# Side-chain swaps in a minibinder against FlbT

The target is the probable flagellum biosynthesis repressor protein FlbT from Alphaproteobacteria.

Target sequence: MKSTLRISLKAGERIFINGAVLRVDRKVALEFLNDVTFLLENHVLQPEGATTPLRQLYFIAQMILINPEGKDHSTAMFRKSITMLLTCFKNEEILAELKRIDALVSTGRAFDALKAIRGLYAIEDNILNNQELPPTMVEQIRREIAPWR

Starting binder: MSKEEKEFYLWIAFFFSSIPYLKEFSKEERDFFIEGFVKANVEKFKKEFGLTEEEAIEFFKKKVER

Modelled complex:
């Protein structure tokens, strides 16, 4: 007998299963008796967490799974976003993985693409921690935005 | 500057560098990207610039359309 997967959902929590969206009105336990593609709400990146380029990519990619009616639109936006990031990153491991991620999405494997994006977070964090932010760049950004305060 | 403030300014700089590519998106796709970018940083836009979510969204939409 294969090991079954059991999960718990809290009241009001959602789960995305094979394009279906379910919401529970109280705490429930689910047992999957076979392999199922799903996304738990607690694995959903909230808008507040999409604060880096790869987290933004994750946020776009998860729309492919969350919004099945808009899947073609979300996939197209994801493909355009990947193209943009391939020109913006210099790190060879990120570039190679972005190409693999793009292939995963284009073959309908968005869940696997989400996992691959998460696998890049540590590399992205190291890049950002080591990135210098010149005071002149901060001043330019503030000047560009300040008239709208 | 805090780590969070540094990440915020780097993210804005990334957005500005992305504008040529965003012009190749449809209007709906650009709006989605801009709204996501702003929504991720609402409290920082208010703290650093005194902007509401709507004001920040409008600013970046105009920036891309120029």
């Amino acid at each position: 007998m294969k090991s079954t997967l059991r999960i718990s959902l809290k009241a009001g929590e959602r789960i995305f299963i094979n394009g279906a969206v379910l919401r529970v009105d109280r705490k429930v336990a689910l047992e999957f008796l076979n392999d199922v593609t799903f996304l738990l709400e607690n694995h959903v990146l909230q808008p507040e967490g999409a604060t880096t380029p790869l987290r933004q990519l994750y946020f776009i990619a998860q729309m492919i799974l969350i919004n099945p009616e808009g899947k073609d639109h979300s996939t197209a936006m994801f493909r355009k976003s990947i193209t943009m990031l391939l020109t913006c990153f210099k790190n060879e491991e990120i570039l190679a993985e972005l190409k693999r991620i793009d292939a995963l999405v284009s073959t309908g494997r968005a869940f696997d693409a989400l996992k691959a994006i998460r696998g890049l977070y540590a590399i992205e964090d190291n890049i950002l921690n080591n990135q210098e932010l010149p005071p002149t760049m901060v001043e330019q950004i503030r000047r560009e935005i300040a008239p709208w305060r | 500057m805090s780590k969070e403030e540094k990440e915020f300014y780097l993210w804005i700089a990334f957005f500005f560098s992305s504008i040529p590519y965003l012009k190749e998106f449809s209007k709906e796709e650009r709006d989605f990207f801009i709204e996501g970018f702003v929504k991720a940083n609402v409290e920082k836009f208010k703290k650093e610039f005194g902007l509401t979510e709507e004001e920040a969204i409008e600013f970046f939409k105009k920036k891309v359309e120029r």

All structures and outcomes here come from computational prediction, and real binding may differ.

## Design 1

Q: How does the starting binder, our first incumbent, respond to K6S + F16P?

A: The variant scores far below it. In the incumbent's first helix, K6 hydrogen-bonds to the backbone of target L128, N129 and Q131, and F16 rests against target E144. The variant cannot be placed reliably. Serine's short reach or proline's disruption of the helix could be responsible.

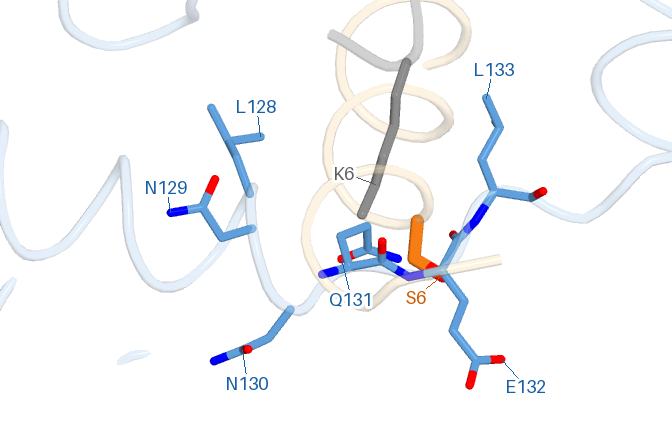
K6S overlaid on the earlier pose near target L128, N129, Q131 and L133, with the old side chain gray, the new one orange and target residues blue. Only one of the repeated predictions is pictured each time, with dashes for its possible hydrogen bonds; the text goes by what most predictions agree on, which may be fewer bonds.

## Design 2

Q: What happens with F14S + F25M?

A: It underperforms badly in silico. Binder F14, in the first helix, lies against target P53, L85 and C88, while loop residue F25 meets target K80. With both rings gone, the docking is uncertain. Serine seems a poor match for that nonpolar patch, though the swaps are not separated here.

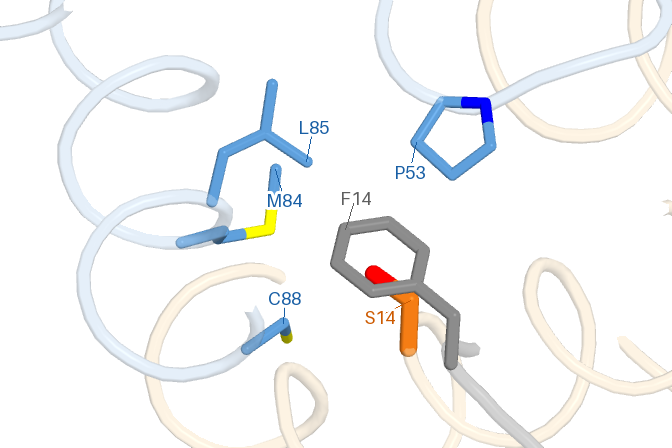
F14S beside target P53, M84, L85 and C88.

## Design 3

Q: Does K44N, in the binder's second helix, make a difference?

A: It scores level with the incumbent, which stays. Neither lysine nor asparagine touches the target consistently, which probably explains the tolerance.

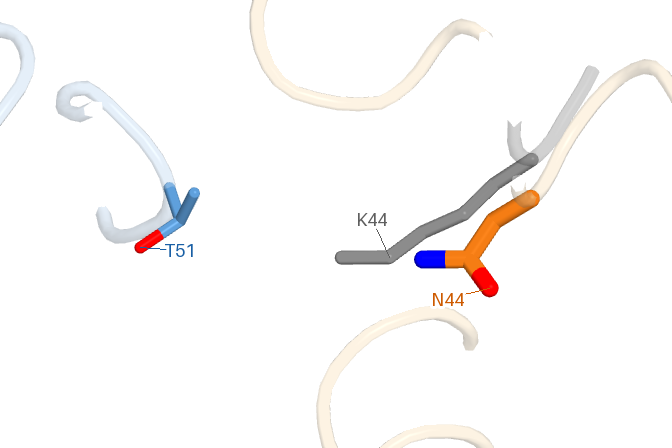
K44N near target T51.

## Design 4

Q: How does F49L, also in the second helix, fare?

A: It scores below the incumbent. Leucine still reaches target R142 and I145, as phenylalanine does, but binder I12 loses target I145 and binder F16 loses target E144. Although contacts appear elsewhere, the smaller side chain may support this part of the interface less well.

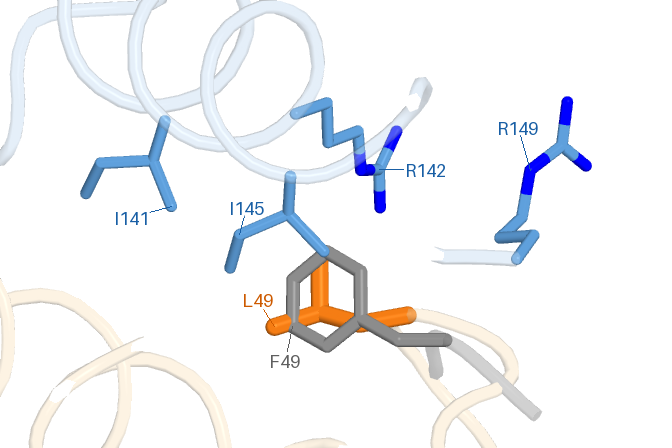
F49L among target I141, R142, I145 and R149.

## Design 5

Q: What does F25W do in the loop after the binder's first helix?

A: It outperforms the incumbent in silico and replaces it. Phenylalanine meets only target K80, whereas tryptophan extends to S81 and M84 as well. The broader ring plausibly covers more of this target helix, outweighing the loss of binder F33's contact with target M77.

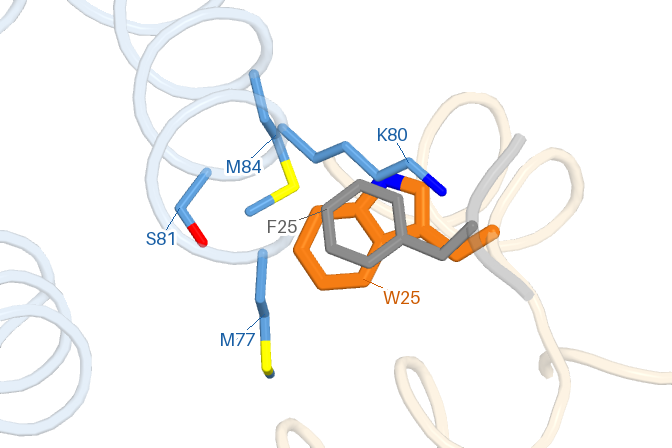
F25W against target M77, K80, S81 and M84.

## Design 6

Q: With W25 in place, what follows from A40N?

A: The design falls far below the incumbent. Binder A40, in the second helix, nestles against target loop residues A50 and T51. Asparagine instead touches target E48 and hydrogen-bonds to the backbone of P47, while binder K6, Y9 and L10 lose contacts around target N129 to L133. The extra bulk may push the binder out of position.

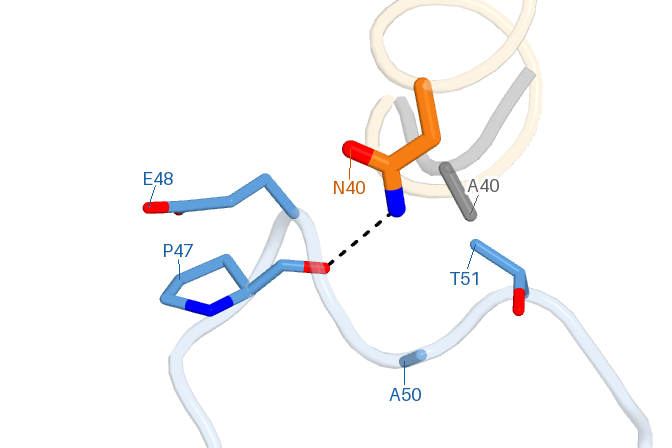
A40N near target P47, E48, A50 and T51.

## Design 7

Q: How does E29K + A40W compare?

A: It underperforms by a wide margin in silico, and no dependable binding mode emerges. Binder E29, in the second helix, forms a salt bridge with target K80, which lysine would be expected to repel. Tryptophan could also crowd target A50 and T51, where alanine fits. Either problem might suffice.

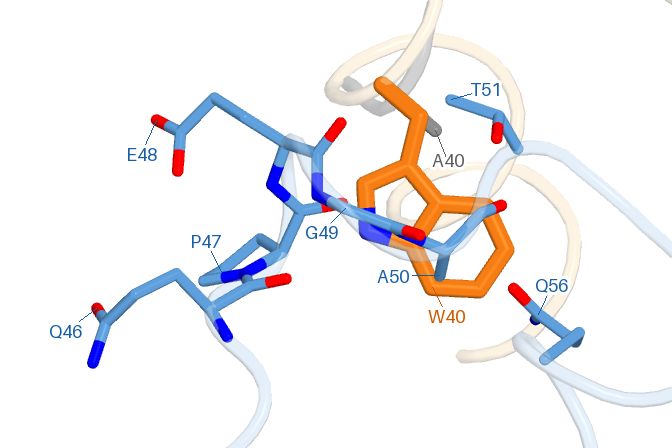
A40W overlaid on the earlier pose near target P47, A50, T51 and Q56.

## Design 8

Q: What does F49L do now that the binder carries W25?

A: Again it scores below the incumbent. Leucine keeps target I145 but loses R142, and binder Y9 also lies less closely against that arginine. As in design 4, binder I12 loses target I145, suggesting that the ring at 49 helps seat its neighbors.

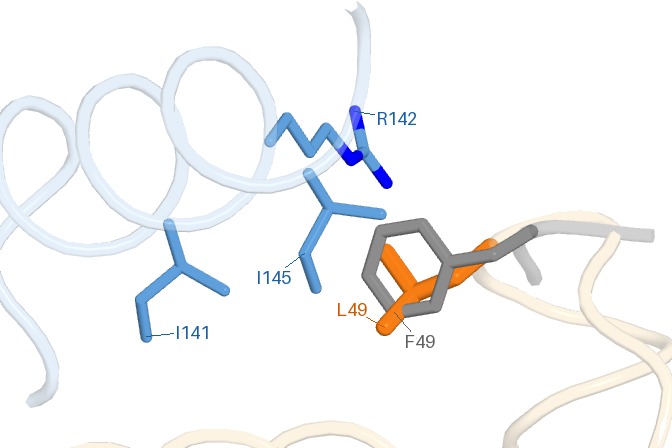
F49L beside target I141, R142 and I145.

## Design 9

Q: What is the effect of S18G + W25M?

A: The pair scores far below the incumbent. Binder S18, in the first helix, contacts target M84, which glycine only grazes. M25 touches target M77 in place of K80, S81 and M84, and the binder's pose shifts. Thinner coverage of target M84 and glycine's tendency to loosen helices are both possible causes.

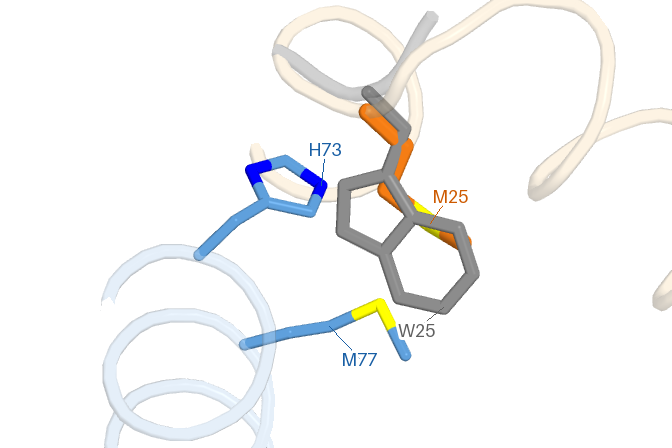
W25M near target H73 and M77, with the old binder overlaid on the new pose.

## Design 10

Q: How do things change with M1L + F59Y?

A: The design ties with the incumbent and is set aside. At the binder's N-terminus, leucine only brushes target L133 and V138, which methionine lies against. In the third helix, Y59 keeps phenylalanine's contacts with target I145 and W148 but drops E144. The retained aromatic contacts may be the more important ones.

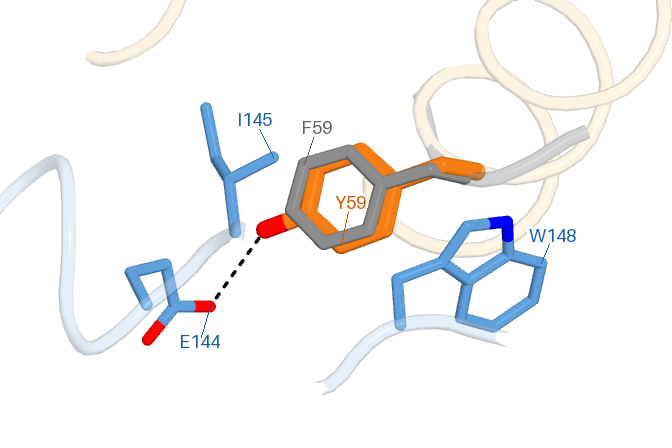
F59Y beside target E144, I145 and W148.

## Design 11

Q: Where does E29D + F49E land?

A: Far below the incumbent, with its position on the target unresolved. Aspartate keeps binder E29's charge but has less reach toward target K80. Glutamate replaces the ring lying against target R142 and I145. It could pair with the arginine, but a charge probably suits the isoleucine poorly. Neither swap can be blamed alone.

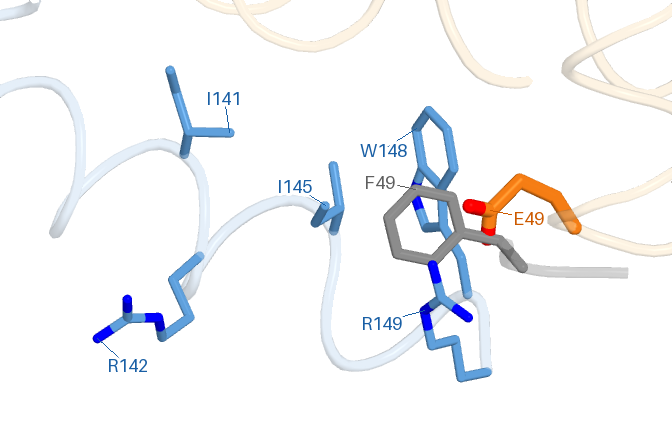
F49E among target I141, R142, I145 and W148.

## Design 12

Q: What comes of S17K + G36I?

A: It scores above the incumbent and takes over. Binder G36, in the second helix, hardly reaches target P47 and Q56, whereas isoleucine settles against target F59. In the first helix, S17 skims target C88 and lysine finds no lasting partner. Filling a nonpolar gap is the likelier explanation, although the swaps arrive together.

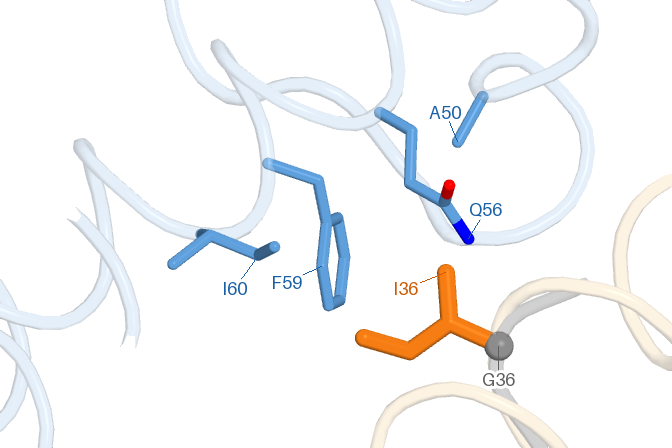
G36I near target A50, Q56, F59 and I60.

## Design 13

Q: With K17 and I36 carried forward, how does A40M do?

A: It underperforms heavily in silico. Methionine trades alanine's contact with target T51 for A50, Q56 and F59, and binder K39 loses target P47. More contacts at one position need not mean a better fit. Taken with the asparagine and tryptophan variants, this suggests that position 40 has little room.

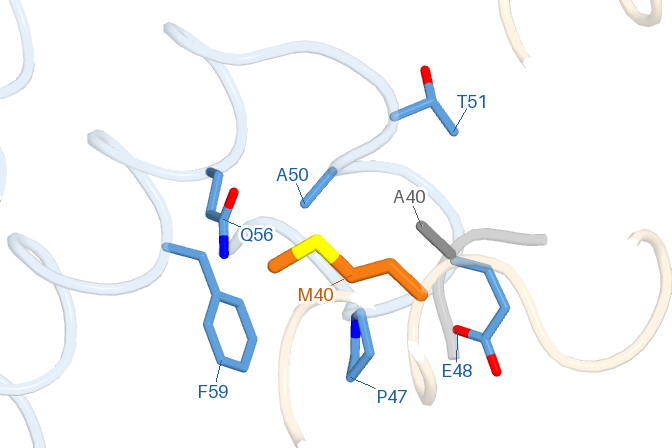
A40M among target P47, A50, T51, Q56 and F59.

## Design 14

Q: What results from W25M + N41K?

A: It scores on a par with the incumbent, so neither swap is kept. Binder W25 here spans target M77, K80 and S81, while methionine retains only K80. In the second helix, K41 leans on target T51, which asparagine scarcely meets. That may compensate, or W25 may matter less in this background. Evidently M25 is not always costly.

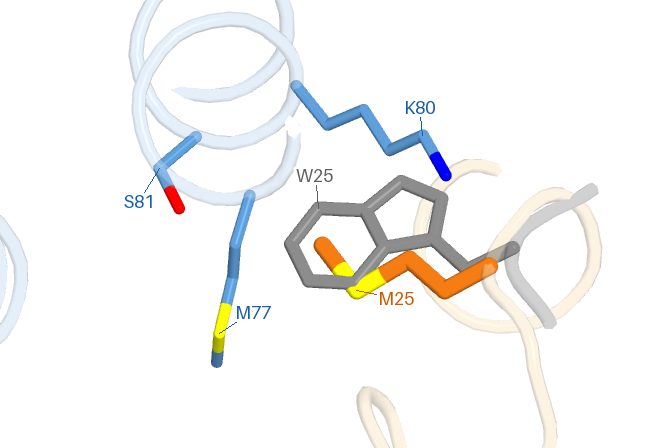
W25M beside target M77, K80 and S81.

## Design 15

Q: How does F14Y + E55R perform?

A: There is no clear change in silico, and the incumbent remains. Binder Y14 preserves phenylalanine's contacts with target P53, L85 and C88. In the third helix, R55 lies against target W148 and hydrogen-bonds to its backbone, where E55 already makes a hydrogen bond through backbone atoms. Keeping a ring at 14 seems to preserve the fit.

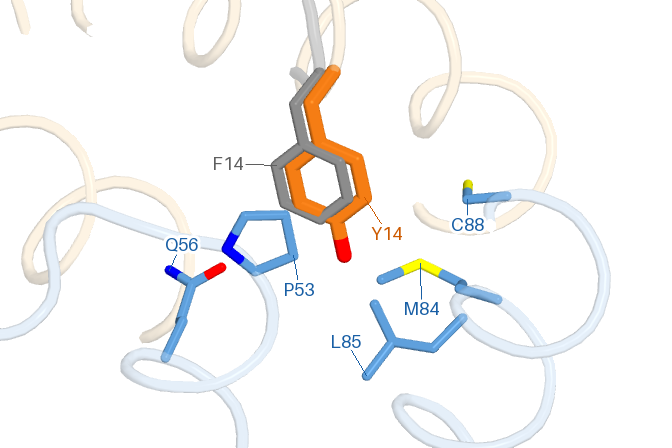
F14Y near target P53, M84, L85 and C88.

## Design 16

Q: And F14A on its own?

A: This design scores below the incumbent. Alanine has no consistent contact with the target, leaving P53, L85 and C88 without the binder's ring. Because the swap stands alone, it gives more direct evidence that this patch favors a large, mostly nonpolar side chain.

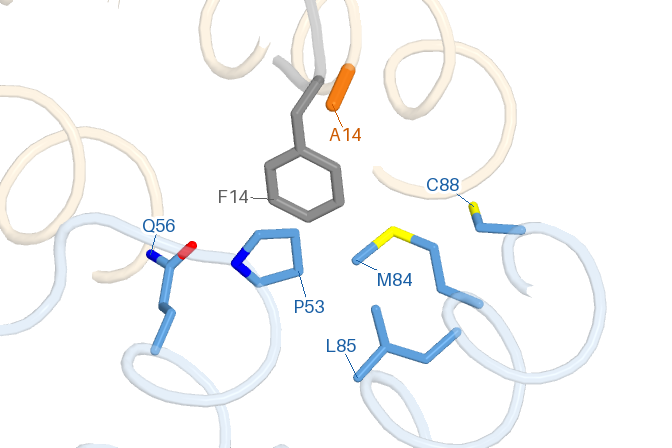
F14A near target P53, M84, L85 and C88.

## Design 17

Q: What happens with W11Q + S18Q, both in the binder's first helix?

A: The pair outperforms the incumbent in silico and succeeds it. W11 contacts target T51, T52, P53 and Q56, while glutamine keeps only T52. Q18, like serine, meets target M84. Elsewhere, binder A13 gains target M137, F14 gains target F89, and K17 hydrogen-bonds to the backbone of target C88, although other contacts are lost. Shedding the bulky ring may let the helix settle differently, but neither swap is tested alone.

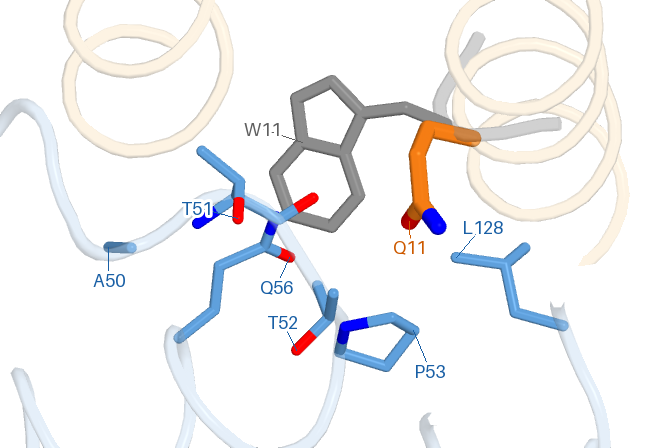
W11Q beside target T51, T52, P53 and Q56.

## Design 18

Q: With Q11 and Q18 adopted, what does K62Q do?

A: It matches the incumbent in silico and is not retained. In the binder's third helix, lysine and glutamine both rest against target W148, so this contact appears not to need a positive charge.

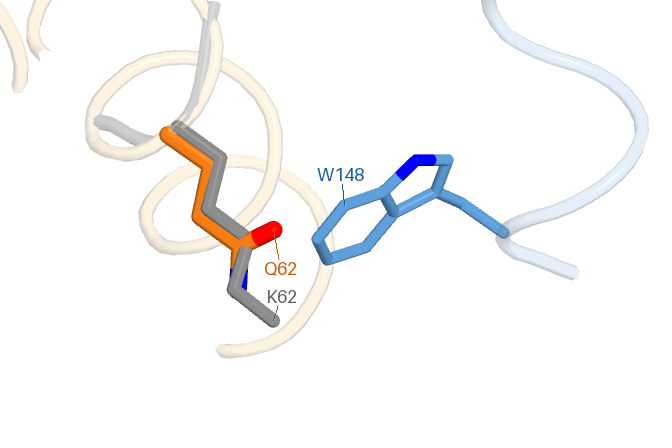
K62Q beside target W148.

## The final binder

Design 17 is the best overall. It carries W11Q + S17K + S18Q + F25W + G36I, scores far above the starting binder, and has a confidently predicted interface.

Final sequence: MSKEEKEFYLQIAFFFKQIPYLKEWSKEERDFFIEIFVKANVEKFKKEFGLTEEEAIEFFKKKVER

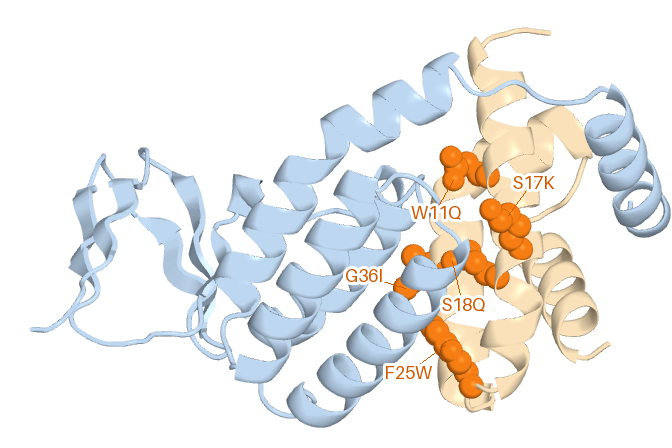
The final complex, with the target pale blue, the binder pale orange and side chains that differ from the start as orange spheres.

## What FlbT wants from a binder

The predictions favor aromatic side chains at several binder positions. Position 14 covers target P53, L85, C88 and F89, and phenylalanine does better there than alanine. Position 49 meets target R142 and I145, and phenylalanine beats leucine. Position 59 lies against target I145 and W148. Tyrosine appears acceptable at 14 and 59. At 25, tryptophan is favored over phenylalanine along target K80 to M84, though methionine holds level when paired with K41.

The best model also puts isoleucine at binder 36, against target Q56, F59 and I60, glutamines at 11 and 18, and lysine at 17, reaching the backbone of target C88. These come from paired swaps, so their separate contributions are uncertain.

Binder Y9 and L10 cover the target surface around L128, L133 and V138, but are never varied. Binder K6 bonds to the target backbone nearby, and E29 pairs with target K80. Both are changed only in pairs that score far lower, so keeping them is the cautious choice. Binder positions 44 and 62 look more permissive.

Above all, the predictions favor keeping binder position 40 small beside target A50 and T51, and avoiding small replacements at 14 or nonaromatic ones at 49. Proline or glycine within the first helix also looks risky, though neither is tested alone.